Reshaping a minibinder for a STAS domain protein

The target, a STAS domain-containing protein from Hamadaea: MLTVEISGDAAVTRVALAGELDLDSKALLAQAVLEAPAKVVELDLAALTYCDSAGIGALVTAQREARDDGRALYLVNVGGMVQTILQVSGVLTELTRRA

The starting design, a minibinder of 94 residues: PSLREAYEAGKEVFAKPDPDAPDEIIINGLEILIEGLENFKKGKNPEVDKLIDALISILRLHIKNIKEGTANIEALFEQVRRILDVIEEILKSN

Computed backbone of the complex, before any changes:
Amino acid sequence: MLTVEISGDAAVTRVALAGELDLDSKALLAQAVLEAPAKVVELDLAALTYCDSAGIGALVTAQREARDDGRALYLVNVGGMVQTILQVSGVLTELTRRA
Amino acid sequence: PSLREAYEAGKEVFAKPDPDAPDEIIINGLEILIEGLENFKKGKNPEVDKLIDALISILRLHIKNIKEGTANIEALFEQVRRILDVIEEILKSN
């Protein structure tokens, strides 16, 4: 189960993810990023406890689509097993790149 | 196989880059790793079991990509070697 909380200001939208990002929940991430109003989107993973290959794909897609739309999207507060999974998949450096 | 046995078998397949490895050899190595990881889940440590499930999902995606002809074999070998390092840590800690 994934819960999504949106906050922030006119410059930066913060999208906080709690729980599990997988095939069943990835649509919630996609919707939140679509609805985020700012040109910068920070995905806060501090409360994310699980991410599998479908979740990784959703994160990569979200960042690519934001970039194509002239927006920056990156991860913050990555840790625990989610950090391990993003590291073994080779995407952590790019997903955490701010700019 | 046990996770230890799967780890040793996986090292034989994936430790050295082999751009000429047949798809069937690569898939068999991935399946052995998946089976060993599944057999290791004991239900006593939910965080380890979640990590195991996420690792299995990555290995299954690689199998799917090989079968669909979309795999990047060099990236696959590198990612599986990183997974083997994680498996080694699981074995040392459990």

The site on the target combines helices and loops. Its helices supply the hydrophobic I56, M81, I85 and V88, alongside the polar S53, T84, Q87 and S89. Its loops add the acidic E20 and D52 and the aromatic Y50. The binder meets this surface with its third and fourth helices.

All structures and binding outcomes here are computer predictions, not measurements. Each design makes one or two replacements in the parent, meaning the best design so far, and every replaced position belongs to the binder.

1. Replacing L with Q at position 51 and L with A at position 61, both in helix 3, is predicted to destabilize the complex severely. L51 rests against the target's M81 and I85, while Q51 keeps only M81. The short A61 hardly reaches the target's S53, and the binder's K50 loses its contact with the target's Y50. Reduced packing is a likely cause, though either replacement could be responsible.

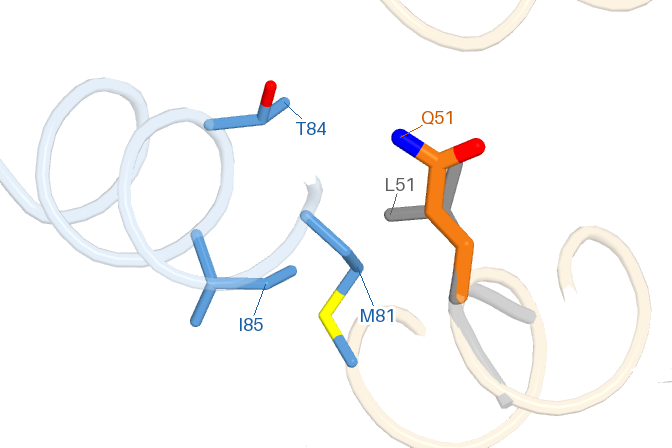
L to Q at position 51, with the old side chain in gray, the new one in orange and the target's M81, T84 and I85 in blue. Dashes in these pictures mark polar contacts in a single prediction; the text counts only contacts that most of the models share.

2. K to M at position 50, in helix 3, is modelled as strongly affinity-reducing. The lysine forms a salt bridge with the target's E20 and lies against the target's Y50. With methionine there, no reliable bound arrangement emerges. Methionine keeps a long, flexible chain but has no charge, which suggests that the salt bridge matters.

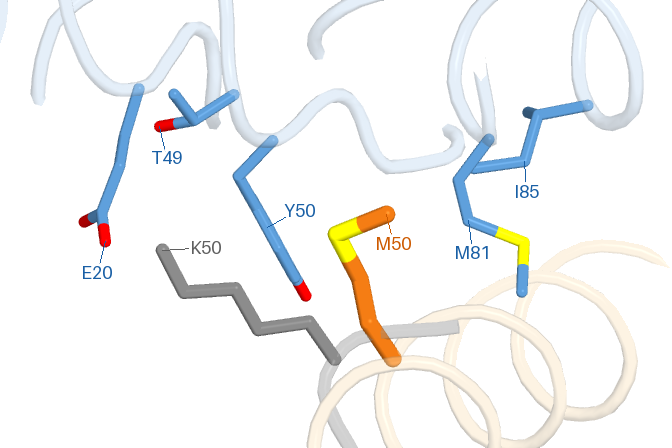
K to M at position 50, with the target's E20, T49, Y50, M81 and I85.

3. If I becomes A at position 83, in helix 4, the binder is expected to bind far worse. I83 sits against the target's V88, which alanine only grazes. The binder's L55 picks up a contact with V88, but this apparently cannot make up for the missing hydrophobic bulk.

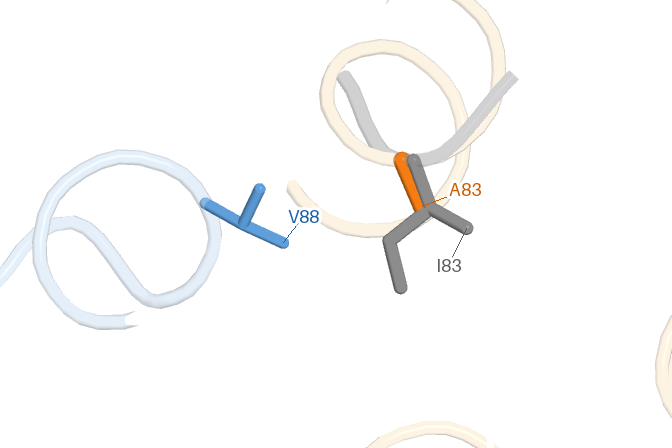
I to A at position 83, beside the target's V88.

4. Compared with the parent, L to Q at position 55 with L to V at position 61 is predicted to reduce affinity sharply. These helix 3 leucines touch the target's I85 and S53 respectively, and the variant cannot be placed on the target with confidence. A polar amide probably suits I85 poorly, but the shorter valine may contribute too.

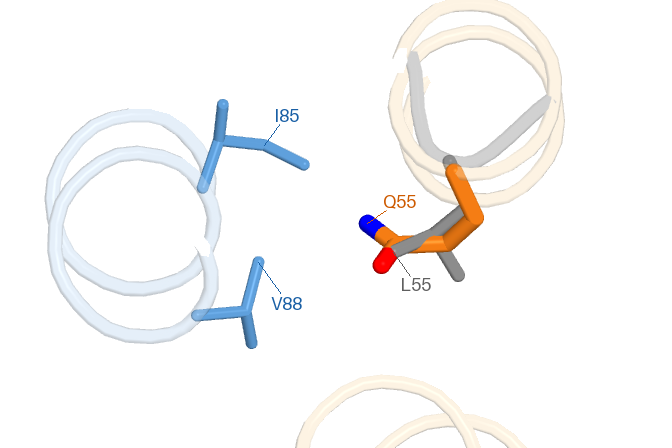
L to Q at position 55, overlaid on the parent's pose, with the target's I85 and V88.

5. L to F at position 51 leaves the predicted stability of the complex about the same. Phenylalanine keeps the contacts with the target's M81 and I85 and also reaches its T84, while the binder's V86 loses touch with that threonine. There seems to be room for a larger hydrophobic group, with the gain offset nearby. The parent keeps L51.

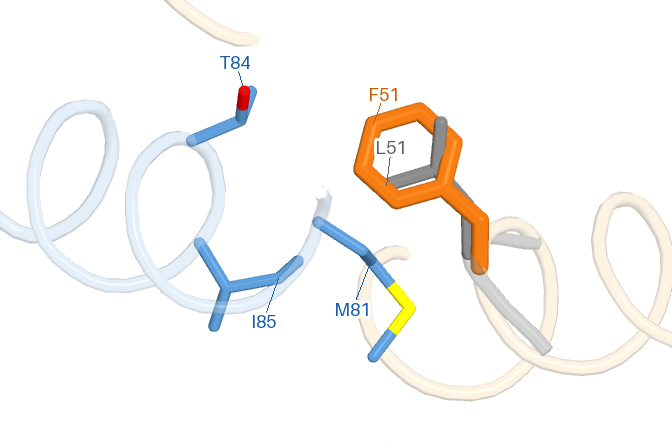
L to F at position 51, with the target's M81, T84 and I85.

6. S to A at position 57 with R to T at position 82 is computed to be strongly affinity-reducing. In the parent, S57 in helix 3 hydrogen bonds with the target's S53, while R82 in helix 4 bonds to the backbone of the target's Q87 and leans on V88. The variant's placement is uncertain. Alanine lacks serine's hydroxyl and threonine lacks arginine's reach, so either could remove a polar anchor.

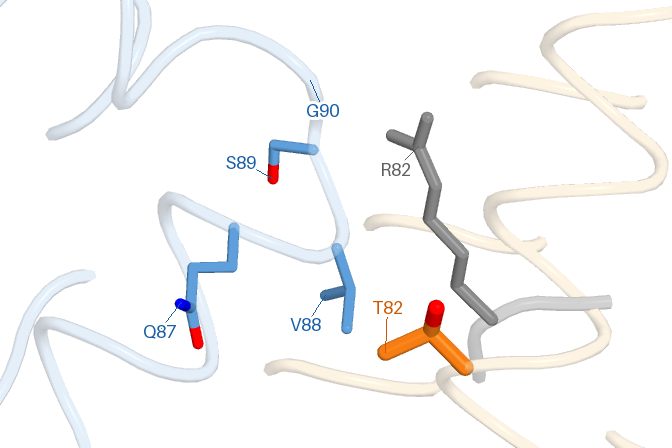
R to T at position 82, with the target's Q87, V88, S89 and G90.

7. With N to L at position 65, in helix 3, the binder is predicted to bind better. Neither residue makes a lasting contact with the target, so direct contacts do not explain the gain. Elsewhere, the binder's R82 acquires a hydrogen bond to the backbone of the target's V88. Leucine favors helices more than asparagine does and may steady the binding face. This design becomes the parent.

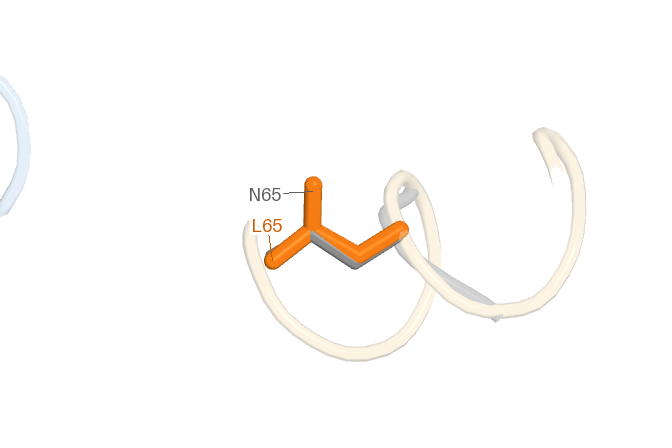
N to L at position 65, with no target residue near enough to show.

8. Against this new parent, L to R at position 51 with Q to E at position 79 is predicted to lower affinity greatly. L51 touches the target's M81 and I85, and Q79 in helix 4 hydrogen bonds to the backbone of the target's S89. No convincing complex is found for the variant. Burying a charge at either position could be costly, particularly beside the hydrophobic M81 and I85.

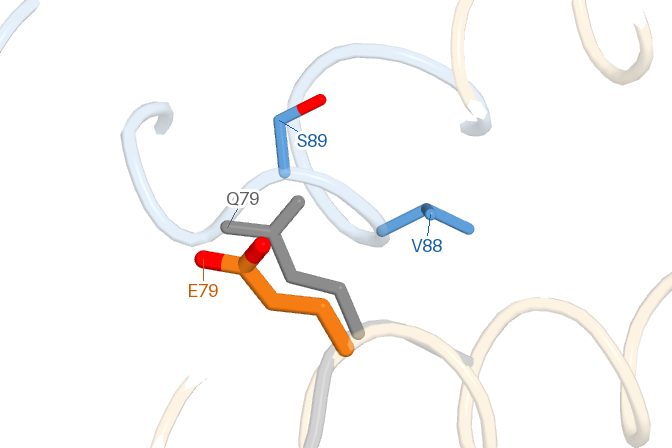
Q to E at position 79, overlaid on the parent's pose, with the target's V88 and S89.

9. K to E at position 50 greatly destabilizes the modelled complex. A negative charge replaces the positive partner of the target's E20, and the binder no longer settles into a clear position. Repulsion is plausible, but since neutral methionine also fares badly, losing the salt bridge may be enough.

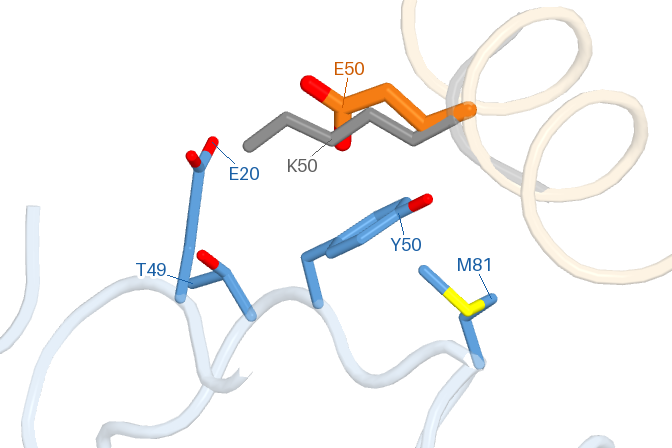
K to E at position 50, with the target's E20, T49, Y50 and M81.

10. S to H at position 57 with Q to F at position 79 is predicted to be heavily affinity-reducing. The parent's residues hydrogen bond with the target's S53 and S89 respectively, while the variant's contacts cannot be read reliably. Both designs that replace S57 fare poorly, hinting that a small hydroxyl fits there, although neither changes it alone.

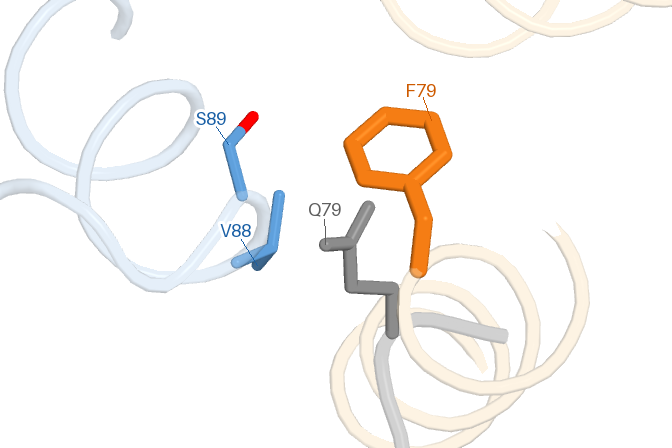
Q to F at position 79, with the target's V88 and S89.

11. If A becomes G at position 54 and V becomes T at position 86, binding is expected to be far worse. A54 in helix 3 nestles among the target's Y50, D52 and I85, whereas glycine only brushes Y50, C51 and I85. In helix 4, T86 makes faint contact with the target's T84 and V88, where valine rested on T84. The binder's L51 now reaches T84, but R82 loses its hydrogen bond to V88. Looser packing at either position, or glycine's flexibility, could explain the drop.

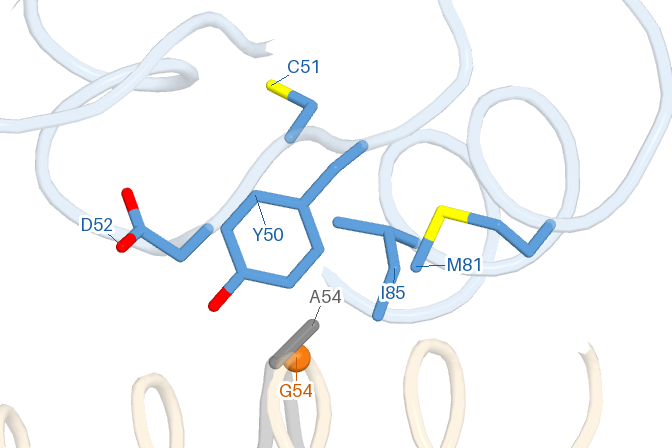
A to G at position 54, with the target's Y50, C51, D52, M81 and I85.

12. Relative to the parent, K to Y at position 50 with L to K at position 51 is predicted to cut affinity steeply. The variant has no dependable binding geometry. A lysine one position along apparently cannot stand in for the partner of the target's E20, and it puts a charge where leucine met the target's M81 and I85.

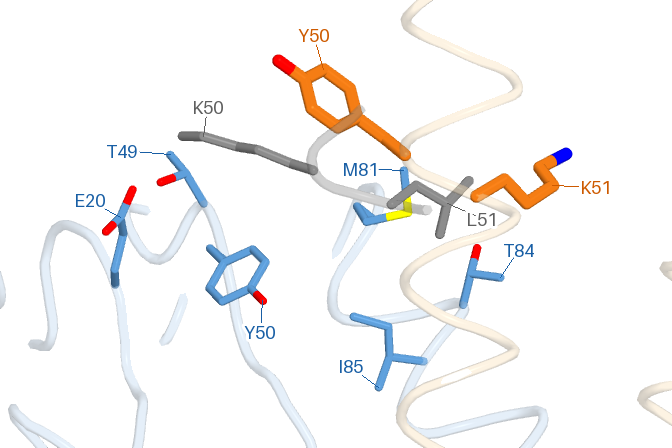
K to Y at position 50 and L to K at position 51, with the target's E20, Y50, M81 and I85 among the residues shown.

13. I to L at position 58, in helix 3, is computed to destabilize the complex severely. Isoleucine contacts the target's I56 and I85, while leucine keeps I85 but trades I56 for the polar S53. The binder's A54 also loses the target's D52, and R82 loses its hydrogen bond to the target's V88. The two side chains are isomers, so branching pattern seems to matter here as well as hydrophobicity.

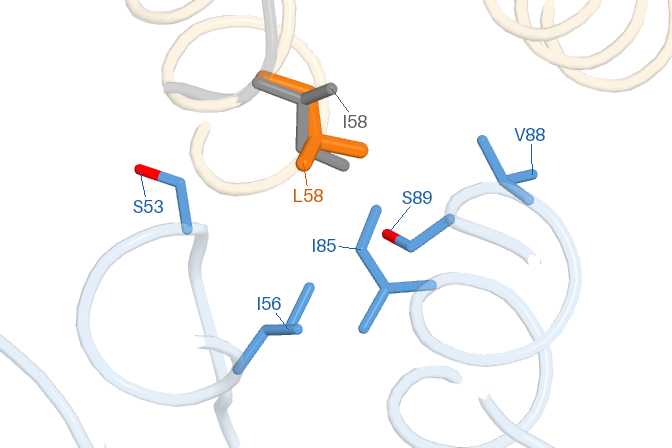
I to L at position 58, with the target's S53, I56, I85, V88 and S89.

14. N to E at position 39 with R to G at position 81 is modelled as roughly affinity-neutral. These positions, in helices 2 and 4, have no persistent contact with the target before or after, which probably explains the tolerance. Neither replacement is carried forward.

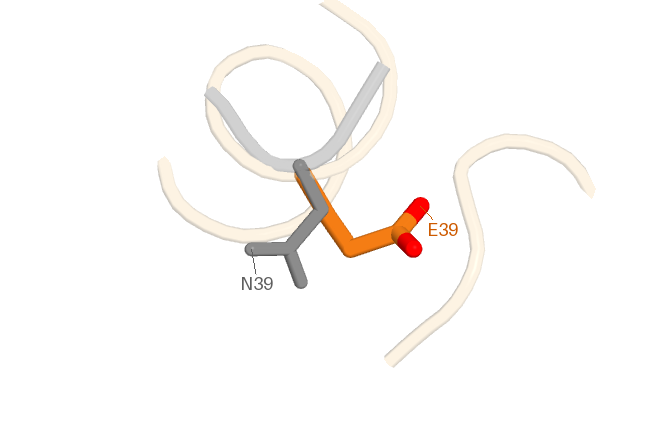
N to E at position 39, with no target residue near enough to show.

15. With V to Q at position 48 and Q to I at position 79, the binder is expected to bind better. Position 48, in helix 3, does not steadily engage the target in either form. I79 gives up the hydrogen bond to the backbone of the target's S89 but still lies against that residue. Nonpolar packing may serve better here, or Q48 may help indirectly, and the two effects cannot be separated. Both replacements pass into the new parent.

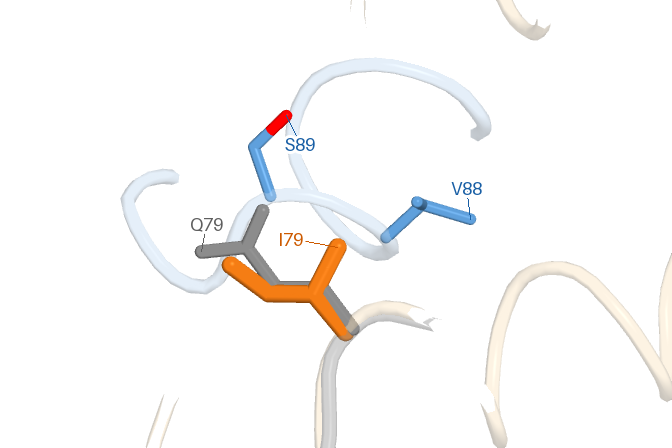
Q to I at position 79, with the target's V88 and S89.

16. Compared with that parent, D to Y at position 53 with I to D at position 58 is predicted to reduce affinity drastically. The binder's D53, in helix 3, only skims the target's Y50, whereas I58 fits against the target's I56 and I85. How the variant would dock is unclear. A carboxylate among those isoleucines is a likely problem, given that even leucine is poorly tolerated, though the tyrosine is not tested alone.

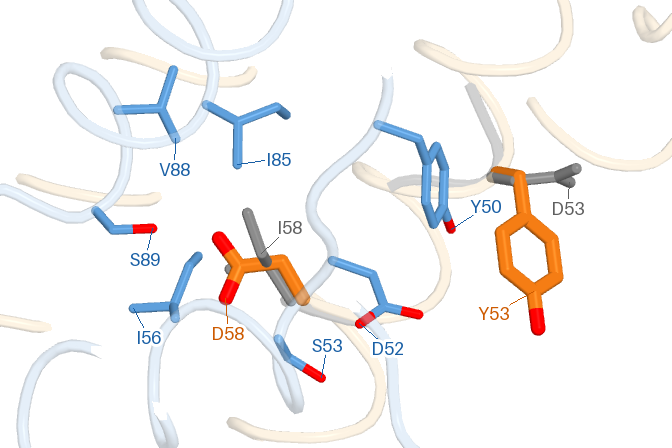
I to D at position 58 and D to Y at position 53, overlaid on the parent's pose, with target residues including Y50, I56 and I85.

17. L to R at position 61 destabilizes the predicted complex, though less severely than the other losses. Leucine sits against the target's S53, which arginine scarcely contacts. A compact nonpolar side chain seems to fill this spot better than a long, charged one.

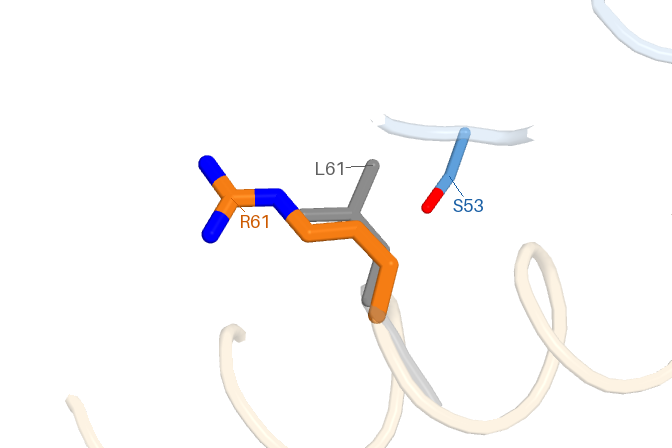
L to R at position 61, beside the target's S53.

18. D to K at position 53 is predicted to be about affinity-neutral. Lysine lies against the target's Y50, which aspartate only skimmed, yet neither the closer contact nor the reversed charge brings a clear benefit. The parent keeps D53.

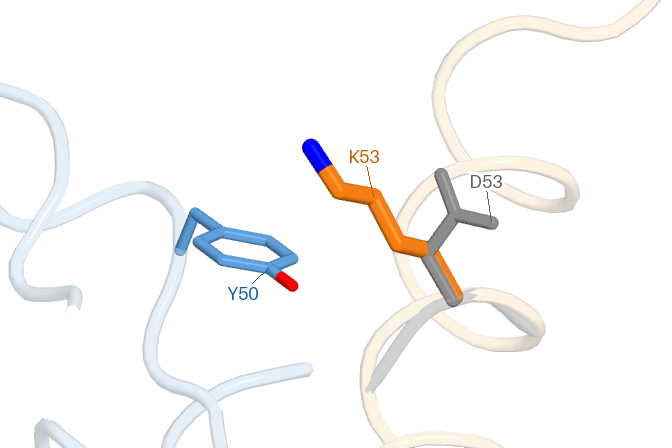
D to K at position 53, beside the target's Y50.

The best overall is design 15, which carries V to Q at position 48, N to L at position 65 and Q to I at position 79. It is predicted to bind far better than the starting design, and its interface is modelled with confidence.

Its sequence: PSLREAYEAGKEVFAKPDPDAPDEIIINGLEILIEGLENFKKGKNPEQDKLIDALISILRLHIKLIKEGTANIEALFEIVRRILDVIEEILKSN

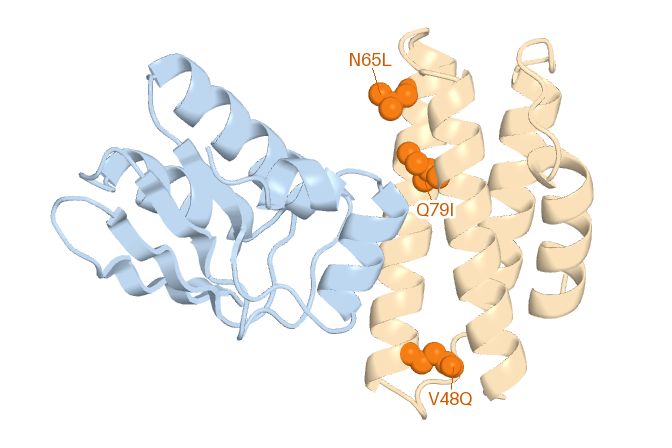
The final complex, with the target in pale blue, the binder in pale orange and the side chains that differ from the start as orange spheres.

What does this target want from a binder? The predictions favor a hydrophobic face over the target's I56, M81, I85 and V88. The clearest evidence is for isoleucine at binder position 58, a bulky nonpolar side chain such as isoleucine at 83, and leucine or phenylalanine at 51. Alongside these, they favor lysine at 50 to pair with the target's E20, and leucine at 61 against the target's S53.

Paired replacements give less direct support for keeping the binder's small A54, its nonpolar L55 and V86, and the hydrogen bonding S57 and R82, which in the final design reach the target's backbone at S53 and V88. The predicted gains come from L65 and from Q48 together with I79, of which only I79 steadily touches the target. The changes to avoid are removing the positive charge at 50, shrinking the side chain at 83, altering the branching at 58, and bringing polar or charged groups into the hydrophobic center.